Mutating a minibinder against ALG13

The target was isoform 2 of the UDP-N-acetylglucosamine transferase subunit ALG13: MKCVFVTVGTTSFDDLIACVSAPDSLQKIESLGYNRLILQIGRGTVVPEPFSTESFTLDVYRYKDSLKEDIQKADLVISHAGAGSCLETLEKGKPLVVVINEKLMNNHQLELAKQLHKEGHLFYCTCSTLPGLLQSMDLSTLKCYPPGQPEKFSAFLDKVVGLQK

The starting binder had 79 residues: SPSVEEMMEIVREKAKIEAKQVVKELREKGLEGLDKEGIEDYVFDKFRDALPEFRGEEGLYLHDFLENITEEAVEILSQ

Computed backbone of the complex, before any changes:
Amino acid sequence: MKCVFVTVGTTSFDDLIACVSAPDSLQKIESLGYNRLILQIGRGTVVPEPFSTESFTLDVYRYKDSLKEDIQKADLVISHAGAGSCLETLEKGKPLVVVINEKLMNNHQLELAKQLHKEGHLFYCTCSTLPGLLQSMDLSTLKCYPPGQPEKFSAFLDKVVGLQK
Amino acid sequence: SPSVEEMMEIVREKAKIEAKQVVKELREKGLEGLDKEGIEDYVFDKFRDALPEFRGEEGLYLHDFLENITEEAVEILSQ
């Protein structure tokens, strides 16, 4: 059994939900060997109808207390560009595709995705390029995200905050 | 992993403290009416010049810190 988990956190990303749930996208996901797609849609207004066939299941929900179970059982996570979603996925060693929301006006999410991709931790795309990426990407090239150093990081954050005063 | 959990807790704790400072600054500047994207831009701009190590092994946690500051500031301003 192979599962794709799609998450938008607590936000809305209707273009992503529409894209991954389109008939062509569902056919491509199944053709790649996945037999389950779980859509966590947050505040979104695009609400695909759940279904189940002998070979494929589509589940849809808005929120859970935790995404840990759905991430843990996923073989691929497709996520909005939230750092928290990226952290939860990468710390569990799951393959990650980040989809950039082109309707947002700031570059912070794109800069994060570009850097993590350069470091070998994820692939990123837009809604329009997601189908091509799913076909062409090689998940075996992805590197584990390194563990942190809590004391060093805590001191670093104190320095950062102190420099702003 | 245990170190990741500890790092995320550090982020949450410190972000709550810094969010109070950010809200104070926004109110002093008459910017408390910004939407979430505006607050996010303010937070990222505030830390941009002081963060020469924005990349590398801590970069994702640093982004999470700034996003948590933003979310907490939005919550405070909504009360």

The binder's three helices lay across several target helices. The target offered nonpolar surface around Ala83, Leu87 and Leu112 and along Phe153, Phe156 and Leu157, bordered by polar residues such as Glu91, His108 and Asp158. All structures and binding effects were computed rather than measured. Each round mutated the reference, meaning the best binder so far, and mutations were carried forward only when they improved on it.

Round 1. Tryptophan went in place of binder Tyr61, which rested against target Leu87 and Phe153. The variant was predicted to bind on par with the reference. The larger ring met the same two residues, with no evident advantage in this setting.

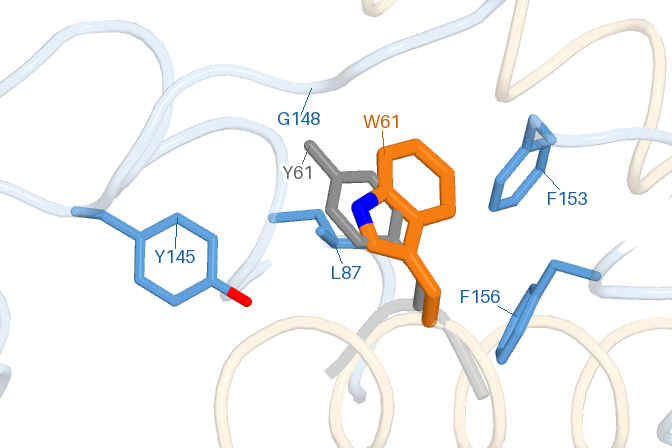
Tryptophan in place of Tyr61 near target Leu87 and Phe153, with the old side chain gray, the new one orange and target residues blue. Only one of the repeated predictions is pictured each time, with dashes for its possible hydrogen bonds; the text goes by what most predictions agree on, which may be fewer bonds.

Round 2. Methionine went in place of Ser1, whose backbone hydrogen-bonded to target Glu91, and serine in place of Asp64, which touched target Leu87. In a word, the prediction was neutral. Met1 found no lasting partner and Ser64 only grazed the target, while binder Met8 gained contact with target Leu87. The original contacts seemed dispensable or compensated for.

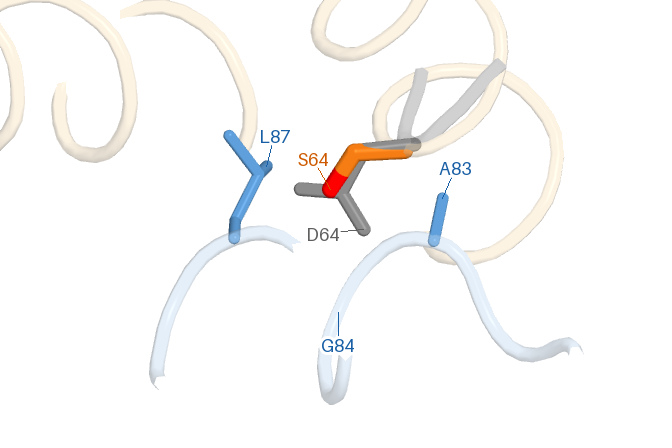
Serine in place of Asp64, beside target Ala83, Gly84 and Leu87.

Round 3. Arginine went in place of Leu51, which had no stable target contact, and leucine in place of Glu57, which touched target Pro146 and made a backbone hydrogen bond to Tyr145. Following these mutations, the binder was predicted to bind more strongly, and it became the reference. Arg51 formed a salt bridge with target Glu111, while Leu57 kept the backbone bond and lay against target Tyr145 and Gly148. Either the charge pair or the nonpolar packing could have helped.

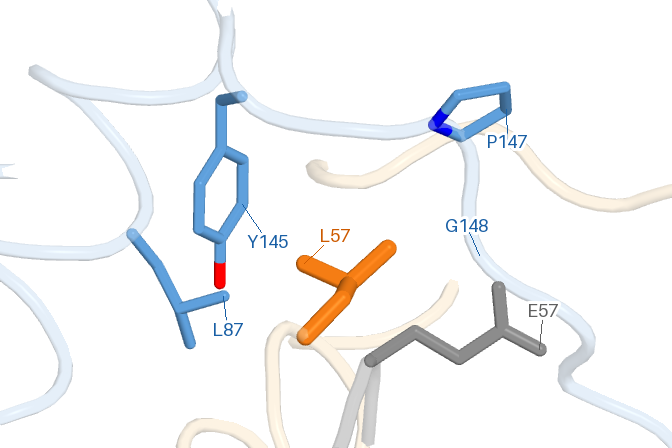
Leucine in place of Glu57 near target Tyr145 and Gly148, with the old binder superimposed on the new pose.

Round 4. Proline went in place of Phe65, which sat in the third helix against target Phe156 and Leu157. Predicted affinity fell sharply relative to the reference. No reliable bound arrangement emerged. Proline lacks the amide hydrogen that a helix needs, so it probably disrupted the backbone as well as removing an aromatic contact.

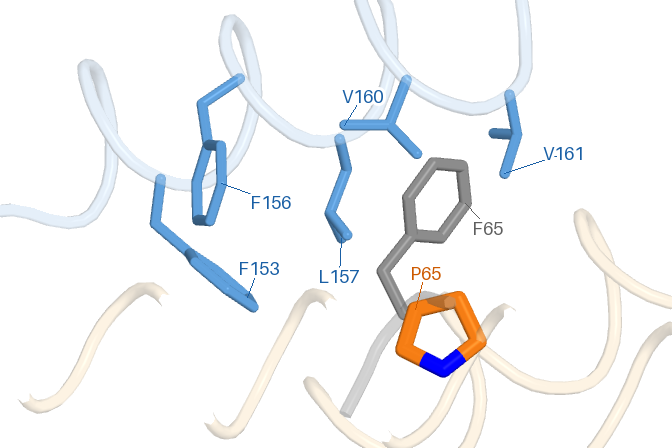
Proline in place of Phe65, with target Phe153, Phe156 and Leu157.

Round 5. Tryptophan again went in place of Tyr61, still against target Leu87 and Phe153, now in a binder carrying Arg51 and Leu57. This variant was expected to bind more strongly than the reference, and replaced it. Trp61 kept both partners, binder Leu60 gained target Cys86, and binder Glu58 lost target Gly148 and Gln149. Since the same mutation was neutral in round 1, the broader ring's value apparently depended on the changes adopted in between.

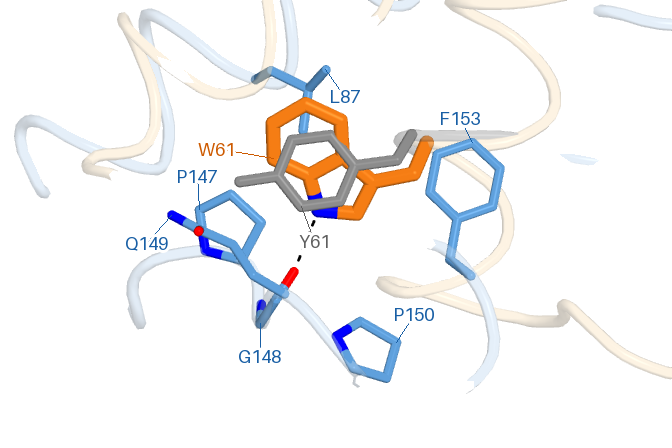
Tryptophan in place of Tyr61, with target Leu87, Gln149 and Phe153.

Round 6. Phenylalanine went in place of Leu60, which nestled among target Ala83, Cys86, Leu87, Leu112 and Leu116, and lysine in place of Glu67, which hydrogen-bonded to the backbone of target Ala83. In brief, the prediction was much worse. Phe60 kept the same neighbors, but Lys67 lost the bond and only brushed target Gln109. Crowding, the missing bond or both may have been responsible.

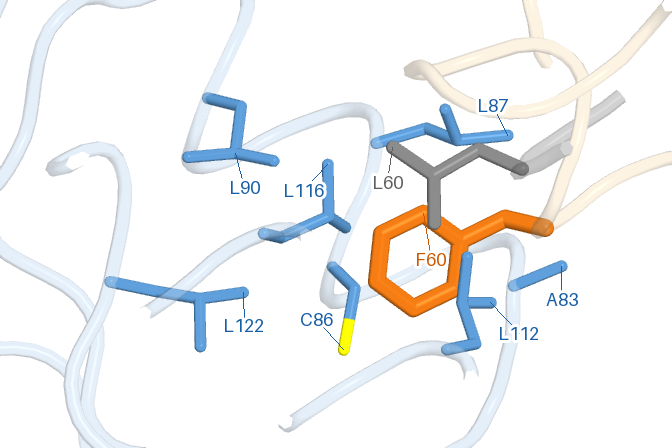
Phenylalanine in place of Leu60, among target Cys86, Leu87, Leu112 and Leu116.

Round 7. Glutamate went in place of Lys36, which lay near the like charge of target Arg43, and lysine in place of Leu57, which by now touched target Leu116 and His121. After these changes, the binder was expected to hold the target more weakly. Glu36 had no consistent partner, while Lys57 lay along target Tyr145, Pro147 and Gly148 and formed a salt bridge with Glu91. Losing leucine's packing may have outweighed the better charge pairing, although neither mutation was tested alone.

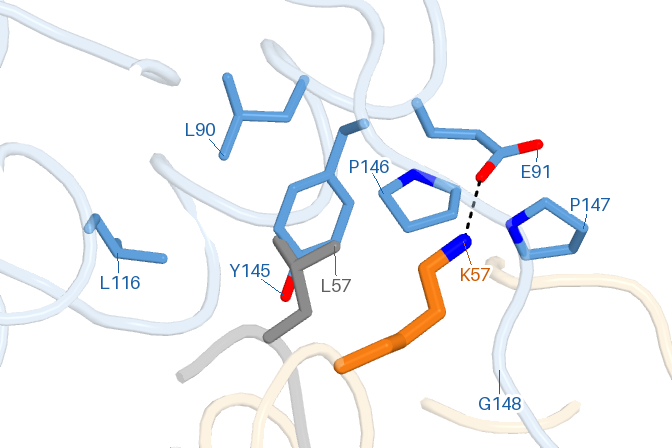
Lysine in place of Leu57, with target Glu91, Leu116 and Tyr145.

Round 8. Tyrosine went in place of Gly56, a loop residue that skimmed the target from Leu112 to Glu119, and also in place of Trp61, which touched target Leu87 and Phe153. For this variant, modelled affinity fell. Tyr56 reached target Glu119 and Pro146 and Tyr61 kept its predecessor's partners, but binder Leu60 lost target Leu116. Undoing round 5 plausibly contributed, leaving the effect of Tyr56 uncertain.

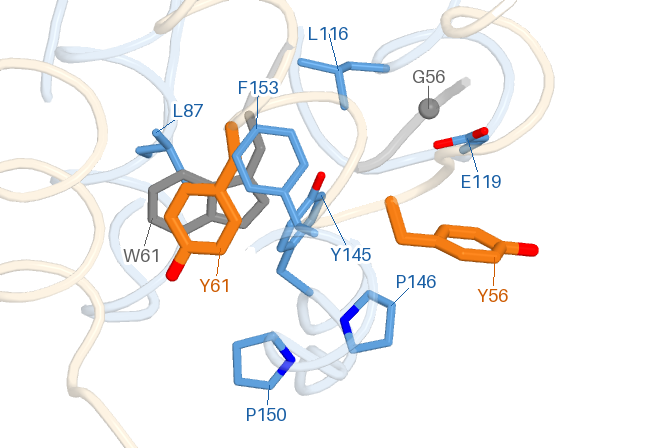
Tyrosines in place of Gly56 and Trp61, with target Leu87, Glu119, Pro146 and Phe153.

Round 9. Tyrosine went in place of Lys14, a first-helix residue that touched target Leu157 and Val161 and formed a salt bridge with Asp158. The variant's predicted binding was comparable to the reference's. Tyr14 retained both nonpolar contacts and hydrogen-bonded to target Asp158, suggesting that a nonpolar body with a polar tip was sufficient here.

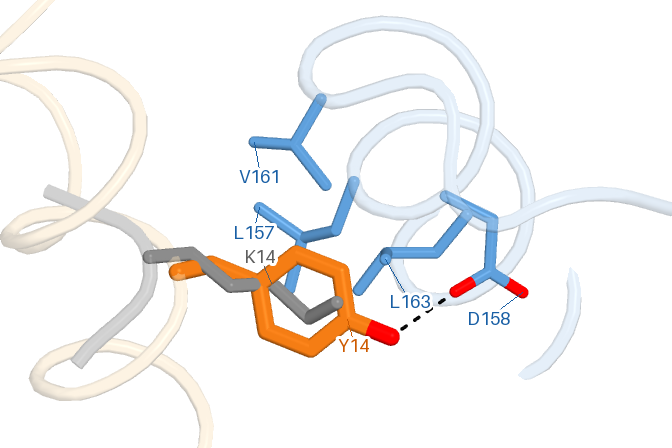
Tyrosine in place of Lys14, beside target Leu157, Asp158 and Val161.

Round 10. Tyrosine went in place of Met8, which reached from the first helix to target Gly84, Leu87 and Glu88. Put briefly, the computed outcome was far worse. Tyr8 made no persistent target contact, and binder Phe65 lost target Val160. Flexible methionine probably followed a surface that the rigid ring could not.

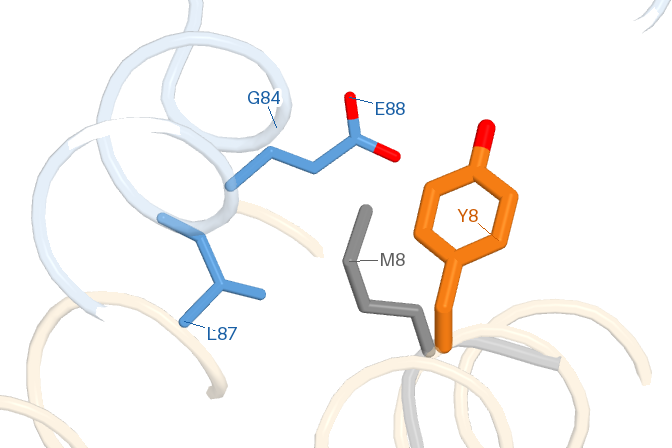
Tyrosine in place of Met8, with target Gly84, Leu87 and Glu88.

Round 11. Aspartate went in place of Leu57, at the start of the third helix against target Leu116 and His121. Following this mutation, the binder was predicted to bind far more weakly. It shifted on the target, and Asp57 lay by target Tyr145 and Pro146. A short, charged side chain was presumably a poor substitute for leucine on this largely nonpolar surface.

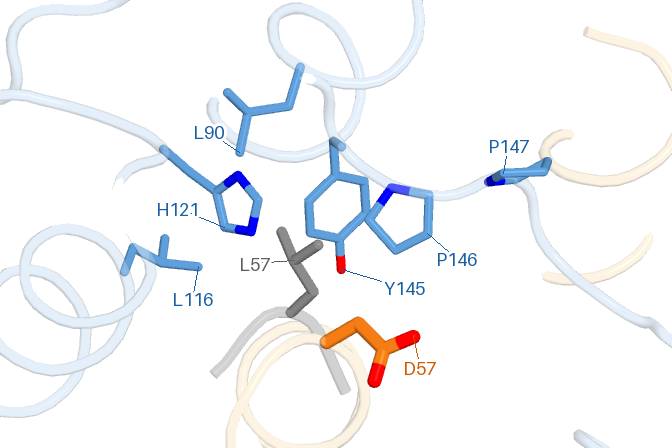
Aspartate in place of Leu57, with target Leu116, His121, Tyr145 and Pro146.

Round 12. Tyrosine went in place of Ile17, which touched target Val161 from the first helix. Computed affinity stayed about level with the reference. Tyr17 met target Gln164 instead, apparently an even trade at the edge of the interface.

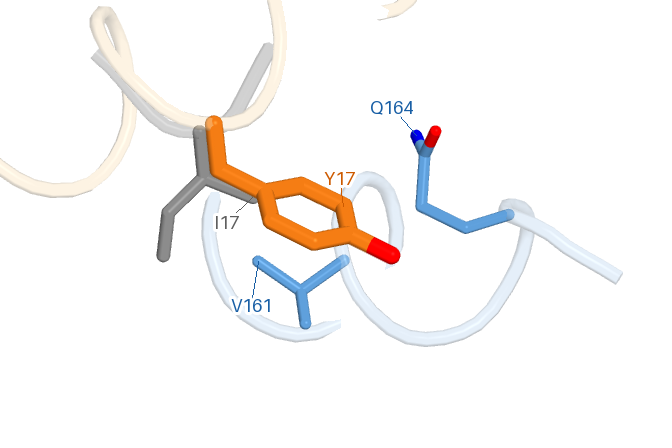
Tyrosine in place of Ile17, near target Val161 and Gln164.

Round 13. Lysine went in place of Val4, which touched target Glu91, and leucine in place of Trp61, which lay against target Leu87 and Phe153. The variant was expected to show much weaker binding than the reference. Both positions kept their partners, though Lys4 formed no salt bridge and binder Asp64 lost target Leu87. Leucine may have filled the space less fully than tryptophan, but Lys4 could also have contributed.

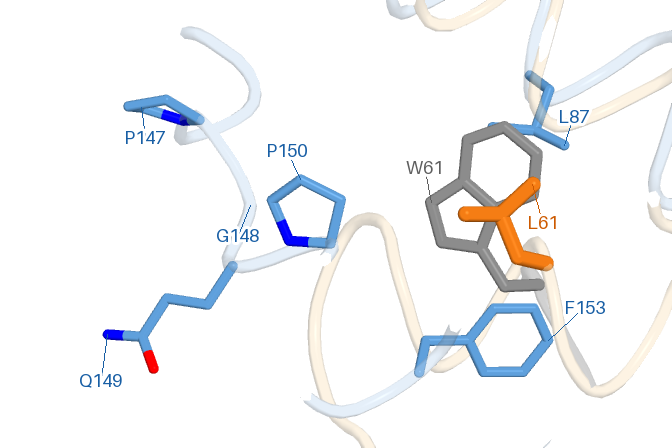
Leucine in place of Trp61, with target Leu87, Pro150 and Phe153.

Round 14. Serine went in place of Glu40, which touched target His108, and leucine in place of Phe54, a loop residue against target Lys152, Phe153 and Phe156. The prediction, in one word, was worse. Ser40 scarcely reached target Asn106 and His108, while Leu54 kept all three neighbors. Both side chains were smaller, so reduced packing at either site could explain the loss.

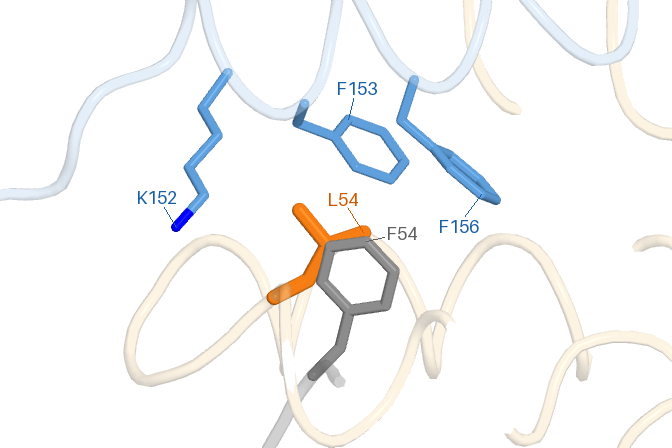
Leucine in place of Phe54, beside target Lys152, Phe153 and Phe156.

Round 15. Isoleucine went in place of Glu67, the third-helix residue hydrogen-bonded to the backbone of target Ala83. With this mutation, the modelled binder held the target much more weakly. Ile67 found no stable contact. Its side chain cannot accept a hydrogen bond, and no other contacts changed, so the lost bond was the likely cause.

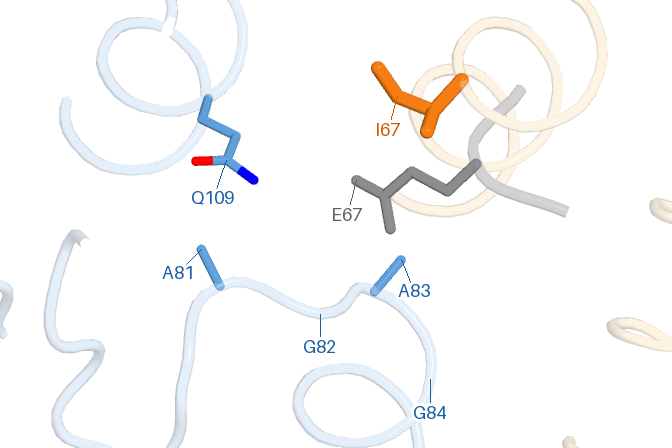
Isoleucine in place of Glu67, with target Gly82, Ala83 and Gln109.

Round 16. Arginine went in place of both Lys14, which met target Leu157, Asp158 and Val161, and Glu53, whose backbone hydrogen-bonded to target Lys152. Predicted affinity remained roughly level. Arg14 preserved the salt bridge to target Asp158, and Arg53 touched target Leu163. The binder shifted, gaining contacts at its N-terminus and losing some with target His108, changes that perhaps cancelled out.

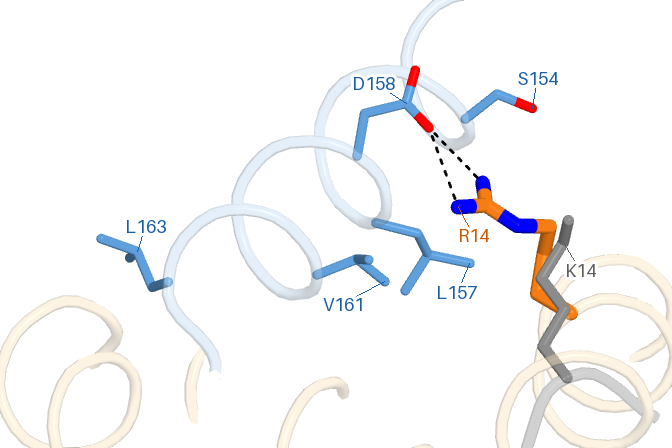
Arginine in place of Lys14, near target Leu157, Asp158 and Val161.

Round 17. Phenylalanine alone went in place of Leu60, in the pocket lined by target Ala83, Cys86, Leu87, Leu112 and Leu116. This variant was predicted to bind far more weakly than the reference. The ring kept those neighbors, but binder Val4, Met7 and Met8 lost target Glu91, Phe153 and Glu88, respectively, as in round 6. The extra bulk probably disturbed the seating of the first helix.

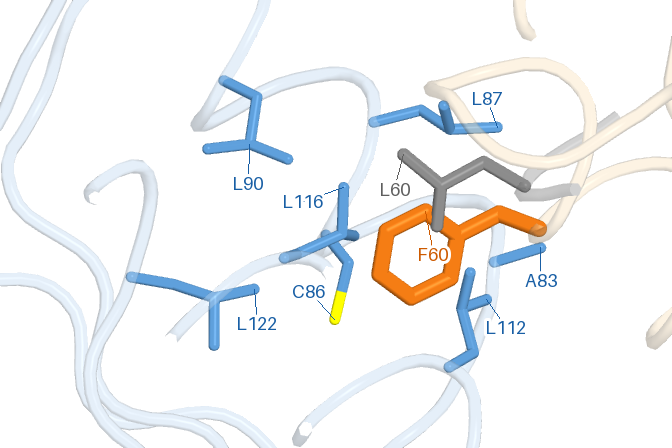
Phenylalanine in place of Leu60, with target Ala83, Cys86, Leu87, Leu112 and Leu116.

The best design came from round 5, with arginine in place of Leu51, leucine in place of Glu57 and tryptophan in place of Tyr61. It was predicted to bind far better than the starting binder, and its interface was modelled with confidence.

Its sequence was: SPSVEEMMEIVREKAKIEAKQVVKELREKGLEGLDKEGIEDYVFDKFRDARPEFRGLEGLWLHDFLENITEEAVEILSQ

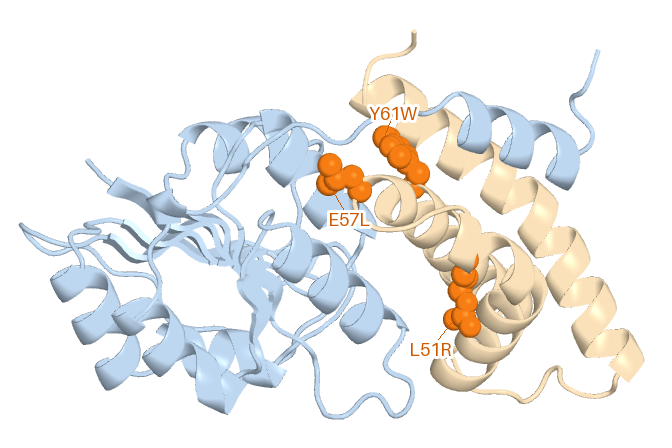
The final complex, with the target pale blue, the binder pale orange and the side chains that differ from the start as orange spheres.

The predictions favored a closely fitted nonpolar face on the binder's third helix: leucine at 57 near target Leu116, leucine at 60 in the pocket by target Cys86, tryptophan at 61 against target Leu87 and Phe153, and phenylalanine at 65 against target Phe156 and Leu157. They also favored flexible methionine at binder position 8 and glutamate at 67 to hydrogen-bond with the target backbone. Support for binder Glu40, Arg51 and Phe54 came only from paired mutations, and the Arg51 salt bridge was absent from the final model.

Binder position 14 tolerated long side chains with polar tips that reached target Asp158, and position 17 accepted tyrosine. The predictions argued against the aromatic replacements tried at binder positions 8 and 60, aspartate and possibly other charged residues at 57, proline at 65, a nonpolar residue at 67, and probably anything smaller than tryptophan at 61.